Researcher: The target is an HNH endonuclease: MKLEIELVPKTAWFTNLRSHLSKSNWDVVRKKCYAKANYKCEICGGKGTKHPVECHEIWDFGNGKITLKGLIALCPSCHEVKHIGLAGIRGRGEIALRHFMKVNGVSRQIAEQYVKEAFALYHERSKREKWELDVRYLDEYLSND

The starting antibody Fv, numbered sequentially along each chain, is: VH: QVQLVQSGAEVKKPGASVKVSCKASGYTFTKHGIHWVRQAPGQGLEWIGKIRPDNGDTHFNQKFEDRATLTVDRSTSTVYMELSSLRSEDTAVYYCAKRLFLSFGYWGQGTTVTVSS VL: DIQMTQSPSSLSASVGDRVTITCRTSGNIERELAWYQQKPGKAPKLLIYNADLLGDAVPSRFSGSGSGTDYTLTISSLQPEDFATYYCQHNIYYPRTFGGGTKVEIK

The predicted pose of the binder on its target:
């Protein structure tokens, strides 16, 4: 899948870089993310109407750890697909699913099965009460400081 | 595994200079700054400065700016800290350090510098 | 420069005690605070980063909290290996500065 869905476990929903970095460091990180992508979505090549792209964390989940593996610039539509659970809560689930189908070039049946598997993984991971956060990737990203 | 190995202990007279080495291994040397921190006997920790190995740029604590020099030898992955015009209050353990988690996660073993008349 | 004021400067405690160490800063450091443990003759060891995140292989009895100018390190049940000196340090501006240290001694 060109555009993948990464559901943050229920027990880690507020684990994000913005909440763990100073405002000044977050601003440096997100602006670098936008510039490296030349202000275009790294998945679909598109842009938002008000904000061209948003900075999204790429997390790895395993062995009780949430490990930062990268940062990616996404248009609002691709970013909404990454958070398809939240999109559903906001009444935007169908819009997000159609965007997923369009970007990946897949049928509704394939998309629905992928989303079902993504939620199954989310539910399994959400059984864990505590997660250890590892953001050592930022040392490489903000190198030489 | 990241490792920082420092040169051995030094004994100096007031007014002399000292040069301490820090050899890095286990990571891409040119991508990460090396910081220097000292600790006088029975005292706390004091940041001296840092160097970028890729271009040699430095940033110093103002207290040391006129006496401290940081240099790099990229061919040996080694940083040098030189402190001139030594005084007895410069007697300390000198550490090099590298960031992990945006903090000093890796430290050298320390180099004892004794300044006595 | 940001001034880092640790309290207490020393304390005596028994194995199993809950220990709390405070670090106050002269300006807002936006949770860019680290805690280090240091034993005699050894380099400091990173315990806590970004005010409340555990470093590598740090036991869960260590925890950090705080924001703005007020931060704490807590050891929930002191172990024999925890008798050491603890330092706070900020990463918001240059120069980097450290607290004066808190020596935790066996009672």
């Amino acid at each position: 899948m060109k555009l993948e869905i990464e559901l943050v476990p229920k027990t880690a929903w507020f684990t994000n870089l913005r909440s763990h970095l100073s405002k000044s460091n977050w601003d440096v990180v997100r602006k670098k993310c936008y510039a490296k992508a030349n202000y275009k979505c790294e998945i679909c090549g598109g842009k938002g109407t008000k904000h061209p792209v948003e900075c999204h964390e790429i997390w790895d989940f395993g062995n009780g750890k949430i490990t930062l593996k990268g940062l990616i610039a996404l248009c609002p539509s691709c970013h909404e697909v990454k958070h398809i659970g939240l999109a559903g809560i906001r009444g935007r689930g169908e819009i997000a699913l159609r965007h997923f189908m369009k970007v990946n070039g897949v049928s509704r049946q394939i998309a629905e099965q992928y989303v079902k598997e993504a939620f199954a993984l989310y539910h399994e991971r959400s059984k864990r009460e505590k997660w250890e956060l590892d953001v050592r990737y930022l040392d490489e990203y903000l190198s030489n400081d | 595994q990241v490792q920082l190995v420092q040169s051995g202990a030094e004994v100096k007279k007031p007014g002399a200079s000292v040069k301490v080495s820090c050899k890095a291994s286990g990571y891409t040397f040119t991508k990460h700054g090396i910081h220097w921190v000292r600790q006088a006997p029975g005292q706390g920790l004091e940041w001296i400065g840092k160097i970028r190995p890729d271009n040699g740029d430095t940033h110093f604590n103002q207290k040391f700016e006129d006496r401290a020099t940081l240099t790099v030898d990229r061919s040996t992955s080694t940083v040098y800290m030189e402190l001139s015009s030594l005084r007895s209050e410069d007697t300390a353990v000198y550490y090099c350090a590298k960031r992990l988690f945006l903090s000093f996660g890796y430290w050298g073993q320390g180099t004892t510098v004794t300044v006595s008349s | 420069d940001i001034q880092m004021t640790q309290s207490p400067s020393s304390l005596s405690a028994s194995v199993g005690d809950r220990v709390t160490i405070t670090c106050r800063t002269s300006g807002n450091i936006e949770r860019e605070l680290a805690w280090y443990q240091q034993k005699p003759g050894k380099a400091p060891k990173l315990l806590i980063y970004n005010a409340d995140l555990l470093g590598d292989a740090v036991p869960s009895r260590f925890s950090g909290s705080g924001s703005g100018t007020d931060y704490t390190l807590t050891i929930s049940s002191l172990q024999p290996e925890d008798f050491a000196t603890y330092y706070c340090q900020h990463n918001i501006y240059y120069p980097r500065t450290f607290g004066g240290g808190t020596k935790v001694e066996i009672k």

Modeller: Every structure and outcome here is a prediction, with nothing measured.

Researcher: Heavy Arg52 and Asp54 contact target Asn144, heavy Phe101 lies against target Asp134 and Arg136, and light Asp56 pairs with Arg136. What if they become aspartate, proline, tryptophan and serine, respectively?

Modeller: Computed binding drops sharply. No reliable pose emerges, so the cause is unclear, though losing the salt bridge could contribute.

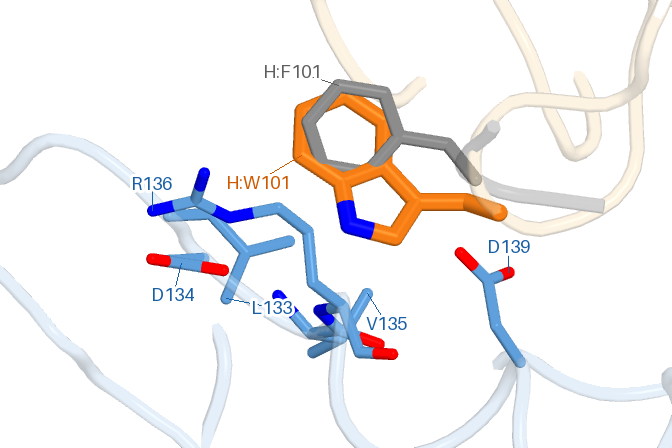
Tryptophan in place of heavy Phe101 near target Asp134, Arg136 and Asp139, with the old side chain gray, the new orange and the target blue. Only one of the repeated predictions is pictured each time, with dashes for its possible hydrogen bonds; a bond that most other predictions lack is treated as absent in the text.

Researcher: What about valine in place of heavy Phe101, with glutamate in place of heavy Asp57, which has no lasting target contact?

Modeller: This mutant comes out far ahead in the prediction and becomes the working design. Val101 retains the contact with target Arg136 and a backbone hydrogen bond to Asp139, and light Asp52 gains a bond to target His20. A smaller side chain may fit better, although Glu57, still out of contact, could matter indirectly.

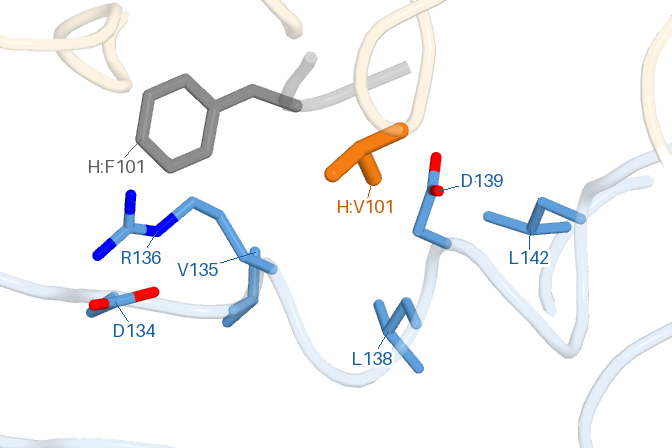
Valine in place of heavy Phe101, near target Arg136 and Asp139.

Researcher: Heavy Gly33 grazes target Asn144 and Asp145, heavy Arg99 pairs with Asp145, and light Glu32 hydrogen-bonds to target Ser22 and Asn25. How do alanine, lysine and aspartate fare in their respective places?

Modeller: They are predicted to improve binding, and all carry forward. Ala33 makes backbone hydrogen bonds with target Ser143 and Asn144, Lys99 bonds to Asp145's backbone, and the shorter Asp32 holds only Asn25. Alanine, being less flexible than glycine, may steady its loop against the target's tail.

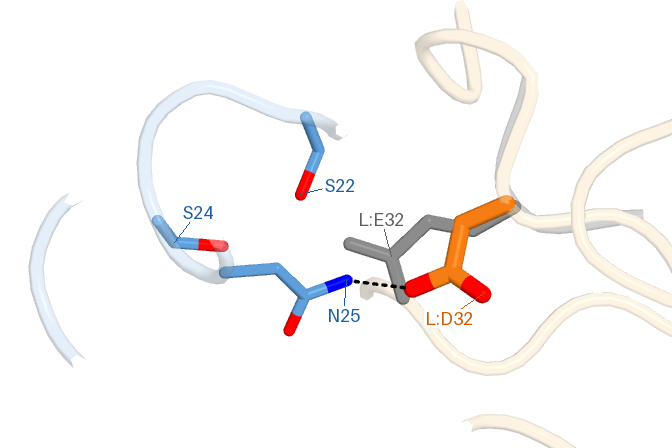
Aspartate in place of light Glu32, beside target Ser22, Ser24 and Asn25.

Researcher: Suppose methionine replaces heavy Pro53, which brushes target Asn144; tryptophan replaces heavy Lys98, paired with target Asp139; and alanine replaces light Tyr49, resting on target Val135.

Modeller: That is predicted to be very harmful, and the complex cannot be placed with confidence. Removing a charge pair and an aromatic contact may both cost something.

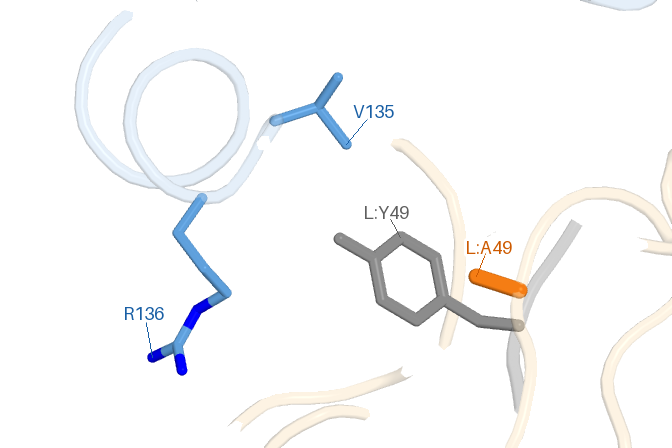
Alanine in place of light Tyr49, near target Val135 and Arg136.

Researcher: Heavy His32 and Ala33 hold target Ser143 and Asn144, while light Asp52 bonds to target His20. What about tyrosine, glycine and asparagine, in that order?

Modeller: The mutant falls far behind in the prediction, with no dependable pose. Glycine may loosen the loop, but the substitutions cannot be judged separately.

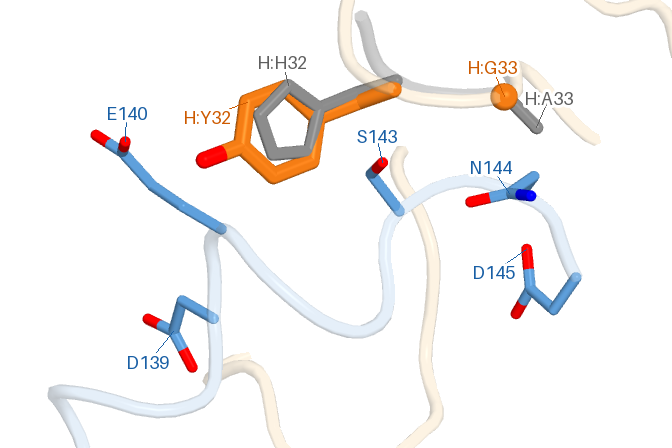
Tyrosine and glycine in place of heavy His32 and Ala33, near target Asp139, Ser143 and Asn144.

Researcher: And glycine in place of heavy Arg52, which leans on target Asn144, with isoleucine in place of heavy Val101, which meets target Arg136 and Asp139?

Modeller: Computed binding goes down. Gly52 hardly reaches Asn144, Ile101 only skims a different patch including target Asn25 and Leu138, and heavy Lys50 and Lys98 lose their salt bridges. The antibody seems to shift, perhaps from added bulk or the missing arginine.

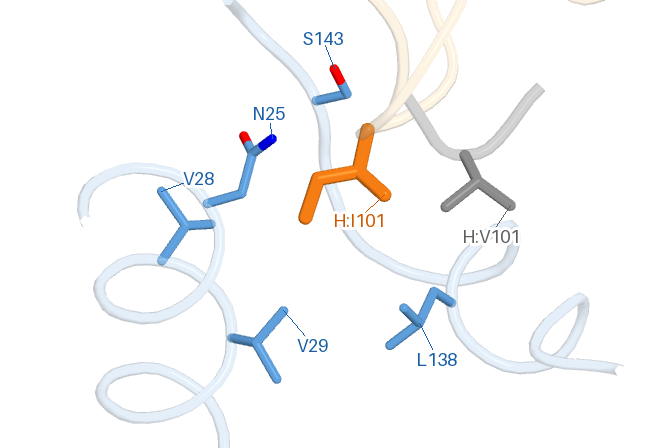
Isoleucine in place of heavy Val101 near target Asn25, Leu138 and Ser143, with the old binder laid onto the new pose.

Researcher: Take tyrosine in place of heavy His32 and asparagine in place of light Asp32, the partner of target Asn25. Add serine for heavy Thr30 and threonine for light Arg31, which graze target Asn144 and His20, respectively.

Modeller: Together they are predicted to impair binding severely. Tyr32 rests on target Asp139 and Ser143, and Asn32 still bonds to Asn25. However, heavy Ala33 and Lys99 lose their hydrogen bonds to the target's tail, which may explain the decline.

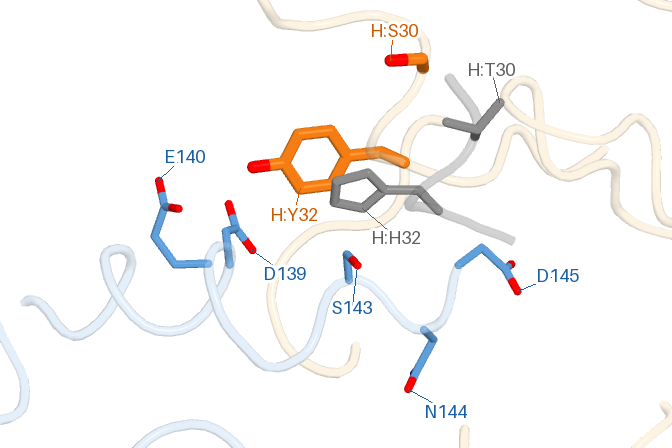
Tyrosine and serine in place of heavy His32 and Thr30, near target Asp139, Ser143 and Asn144.

Researcher: Heavy Leu100 sits against target Arg136, and light Leu53 against target Leu133. What if they become lysine and asparagine, with phenylalanine in place of light Asp32?

Modeller: Computed binding goes down steeply, leaving no trustworthy pose. Plausibly, lysine repels Arg136, asparagine weakens a hydrophobic contact, and phenylalanine forfeits the hydrogen bond to target Asn25.

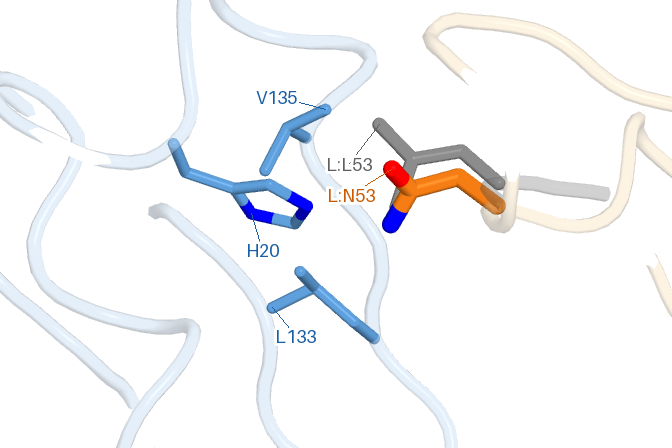
Asparagine in place of light Leu53 near target His20, Leu133 and Val135, with the mutant laid onto the earlier design's pose.

Researcher: How about phenylalanine in place of heavy Leu100 and tyrosine in place of heavy His32, beside target Arg136 and Ser143, respectively?

Modeller: The pair is predicted to be harmless but no real gain, so the working design stands. Phe100 stays against Arg136, and Tyr32 hydrogen-bonds to target Asp139. That may be offset by heavy Lys98 losing its salt bridge to the same aspartate.

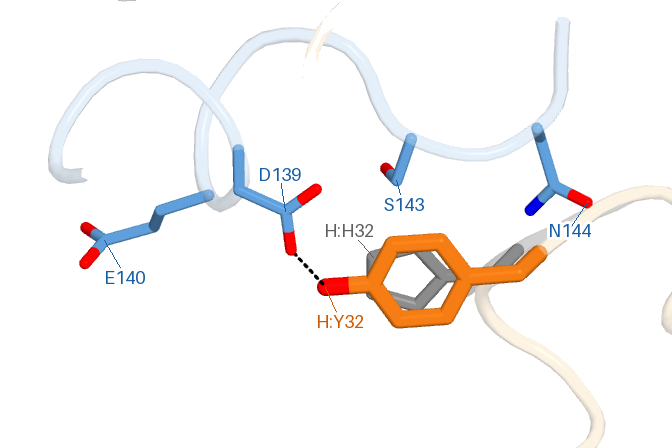
Tyrosine in place of heavy His32, near target Asp139, Glu140, Ser143 and Asn144.

Researcher: Heavy Leu102 nestles against target Asn25 and Leu142, and light Tyr94 hydrogen-bonds to target Asp145. What do phenylalanine and glutamine do in their respective places?

Modeller: They are predicted to be strongly harmful, and the pose becomes uncertain. The ring may crowd leucine's site, or glutamine may not reach Asp145.

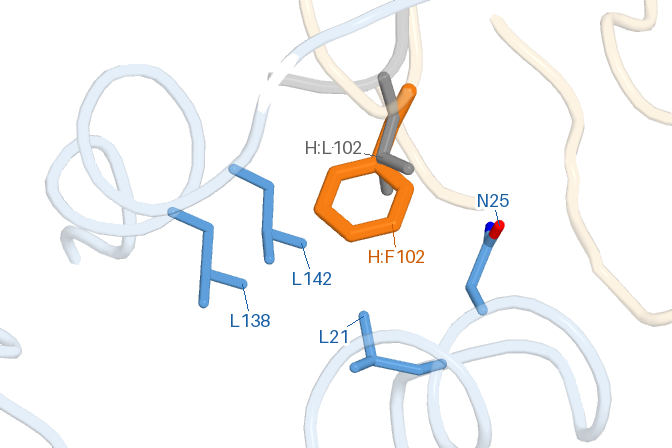
Phenylalanine in place of heavy Leu102, among target Leu21, Asn25, Leu138 and Leu142.

Researcher: What about asparagine in place of light Asp32, at target Asn25, plus tyrosine in place of light Ile92, which brushes target Ser22?

Modeller: This mutant comes out far behind in the prediction. Asn32 keeps its hydrogen bond and Tyr92 skims target Ser24, but the bonds from heavy Ala33 to target Asn144 and light Asp52 to target His20 disappear. Both mutants with light Asn32 fare poorly, so charge may matter there, though neither isolates it.

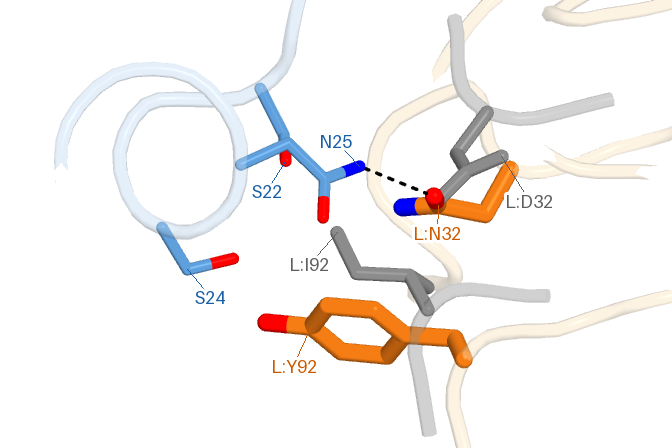
Asparagine and tyrosine in place of light Asp32 and Ile92, near target Ser22, Ser24 and Asn25.

Researcher: Heavy Lys31 bonds through its backbone to target Ser143 and Asn144, and light Asp56 pairs with target Arg136. What if they become arginine and glutamate?

Modeller: These substitutions are predicted to impair binding despite preserving charge. Glu56 keeps the salt bridge, while Arg31 bonds only to Asn144. So small a contact change leaves the result largely unexplained.

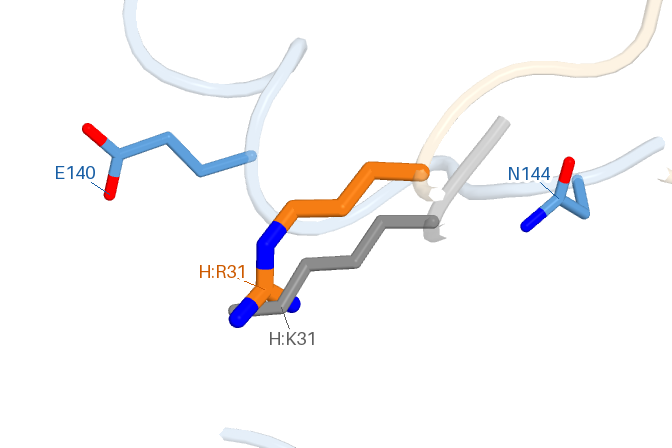
Arginine in place of heavy Lys31, near target Glu140 and Asn144.

Researcher: Return to tyrosine for heavy His32 and phenylalanine for heavy Leu100. Add tyrosine in place of heavy Asp54, which grazes target Asn144, and arginine in place of light Leu54, which makes no steady contact.

Modeller: The combination is predicted to be helpful and becomes the working design. Light Arg54 forms a salt bridge with target Glu132, while heavy Tyr54 still only grazes Asn144. Since Tyr32 and Phe100 were neutral together, the gain probably comes from the added substitutions, with the new charge pair the clearest candidate.

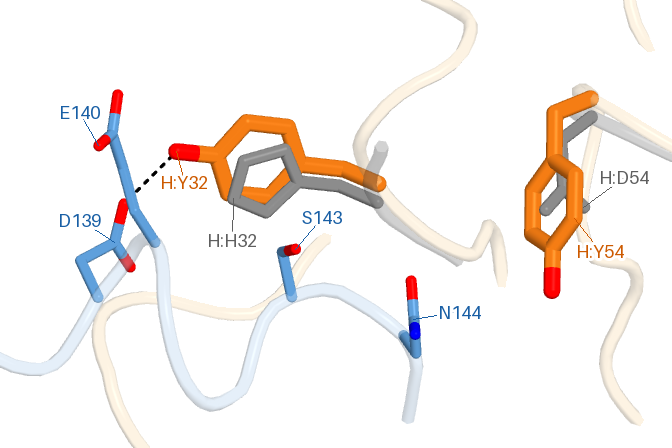
Tyrosines in place of heavy His32 and Asp54, near target Asp139, Ser143 and Asn144.

Researcher: Neither heavy Ser103 nor light Tyr93 steadily touches the target. What about glycine and serine, respectively?

Modeller: Computed binding goes up, and both are kept. Neither gains a contact, and heavy Leu102 leaves target Asn25, so contacts do not explain it. Altered loop shape might.

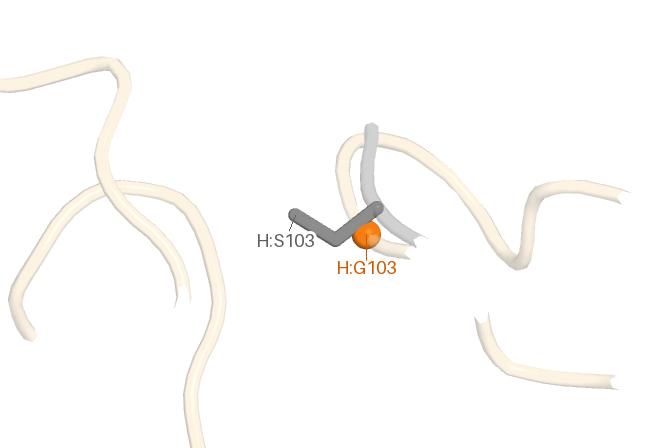
Glycine in place of heavy Ser103, with no target residue close enough to draw.

Researcher: Which design is best overall?

Modeller: That last mutant, which comes out far ahead of the start in the prediction, with a confidently modelled interface: VH: QVQLVQSGAEVKKPGASVKVSCKASGYTFTKYAIHWVRQAPGQGLEWIGKIRPYNGETHFNQKFEDRATLTVDRSTSTVYMELSSLRSEDTAVYYCAKKFVLGFGYWGQGTTVTVSS VL: DIQMTQSPSSLSASVGDRVTITCRTSGNIERDLAWYQQKPGKAPKLLIYNADLRGDAVPSRFSGSGSGTDYTLTISSLQPEDFATYYCQHNISYPRTFGGGTKVEIK

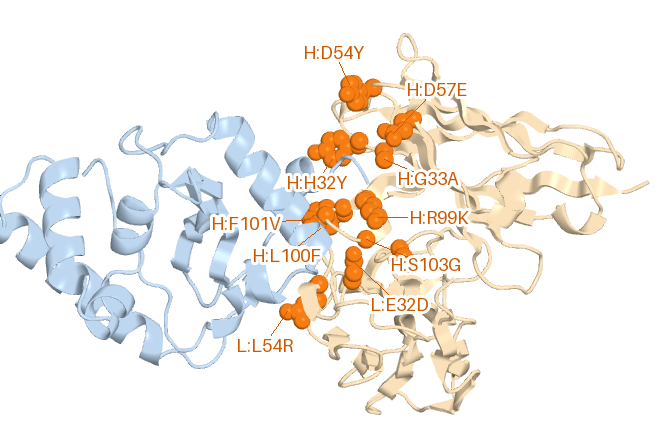
The final complex, with the target pale blue, the binder pale orange and side chains that differ from the start as orange spheres.

Researcher: What does this target want from a binder?

Modeller: The predictions favor surrounding the target's terminal Asp145 with positive charges from heavy Lys50, heavy Lys99 and light Arg96, while heavy Ala33 and Arg52 hydrogen-bond to the backbone just before it. They favor light Arg54 opposite target Glu132, light Asp56 opposite Arg136, and light Asp32 and Asp52 as hydrogen-bond partners for Asn25 and His20.

Hydrophobic contacts come from light Leu53 on target Leu133, light Tyr49 on Val135 and heavy Leu102 on Leu142. Heavy position 100 takes leucine or phenylalanine against target Arg136, and position 101 appears to suit compact valine.

The predictions argue against enlarging heavy Val101 or Leu102, neutralizing light Asp32, or putting positive charge beside target Arg136. Because substitutions always came in groups, these remain inferences about individual positions.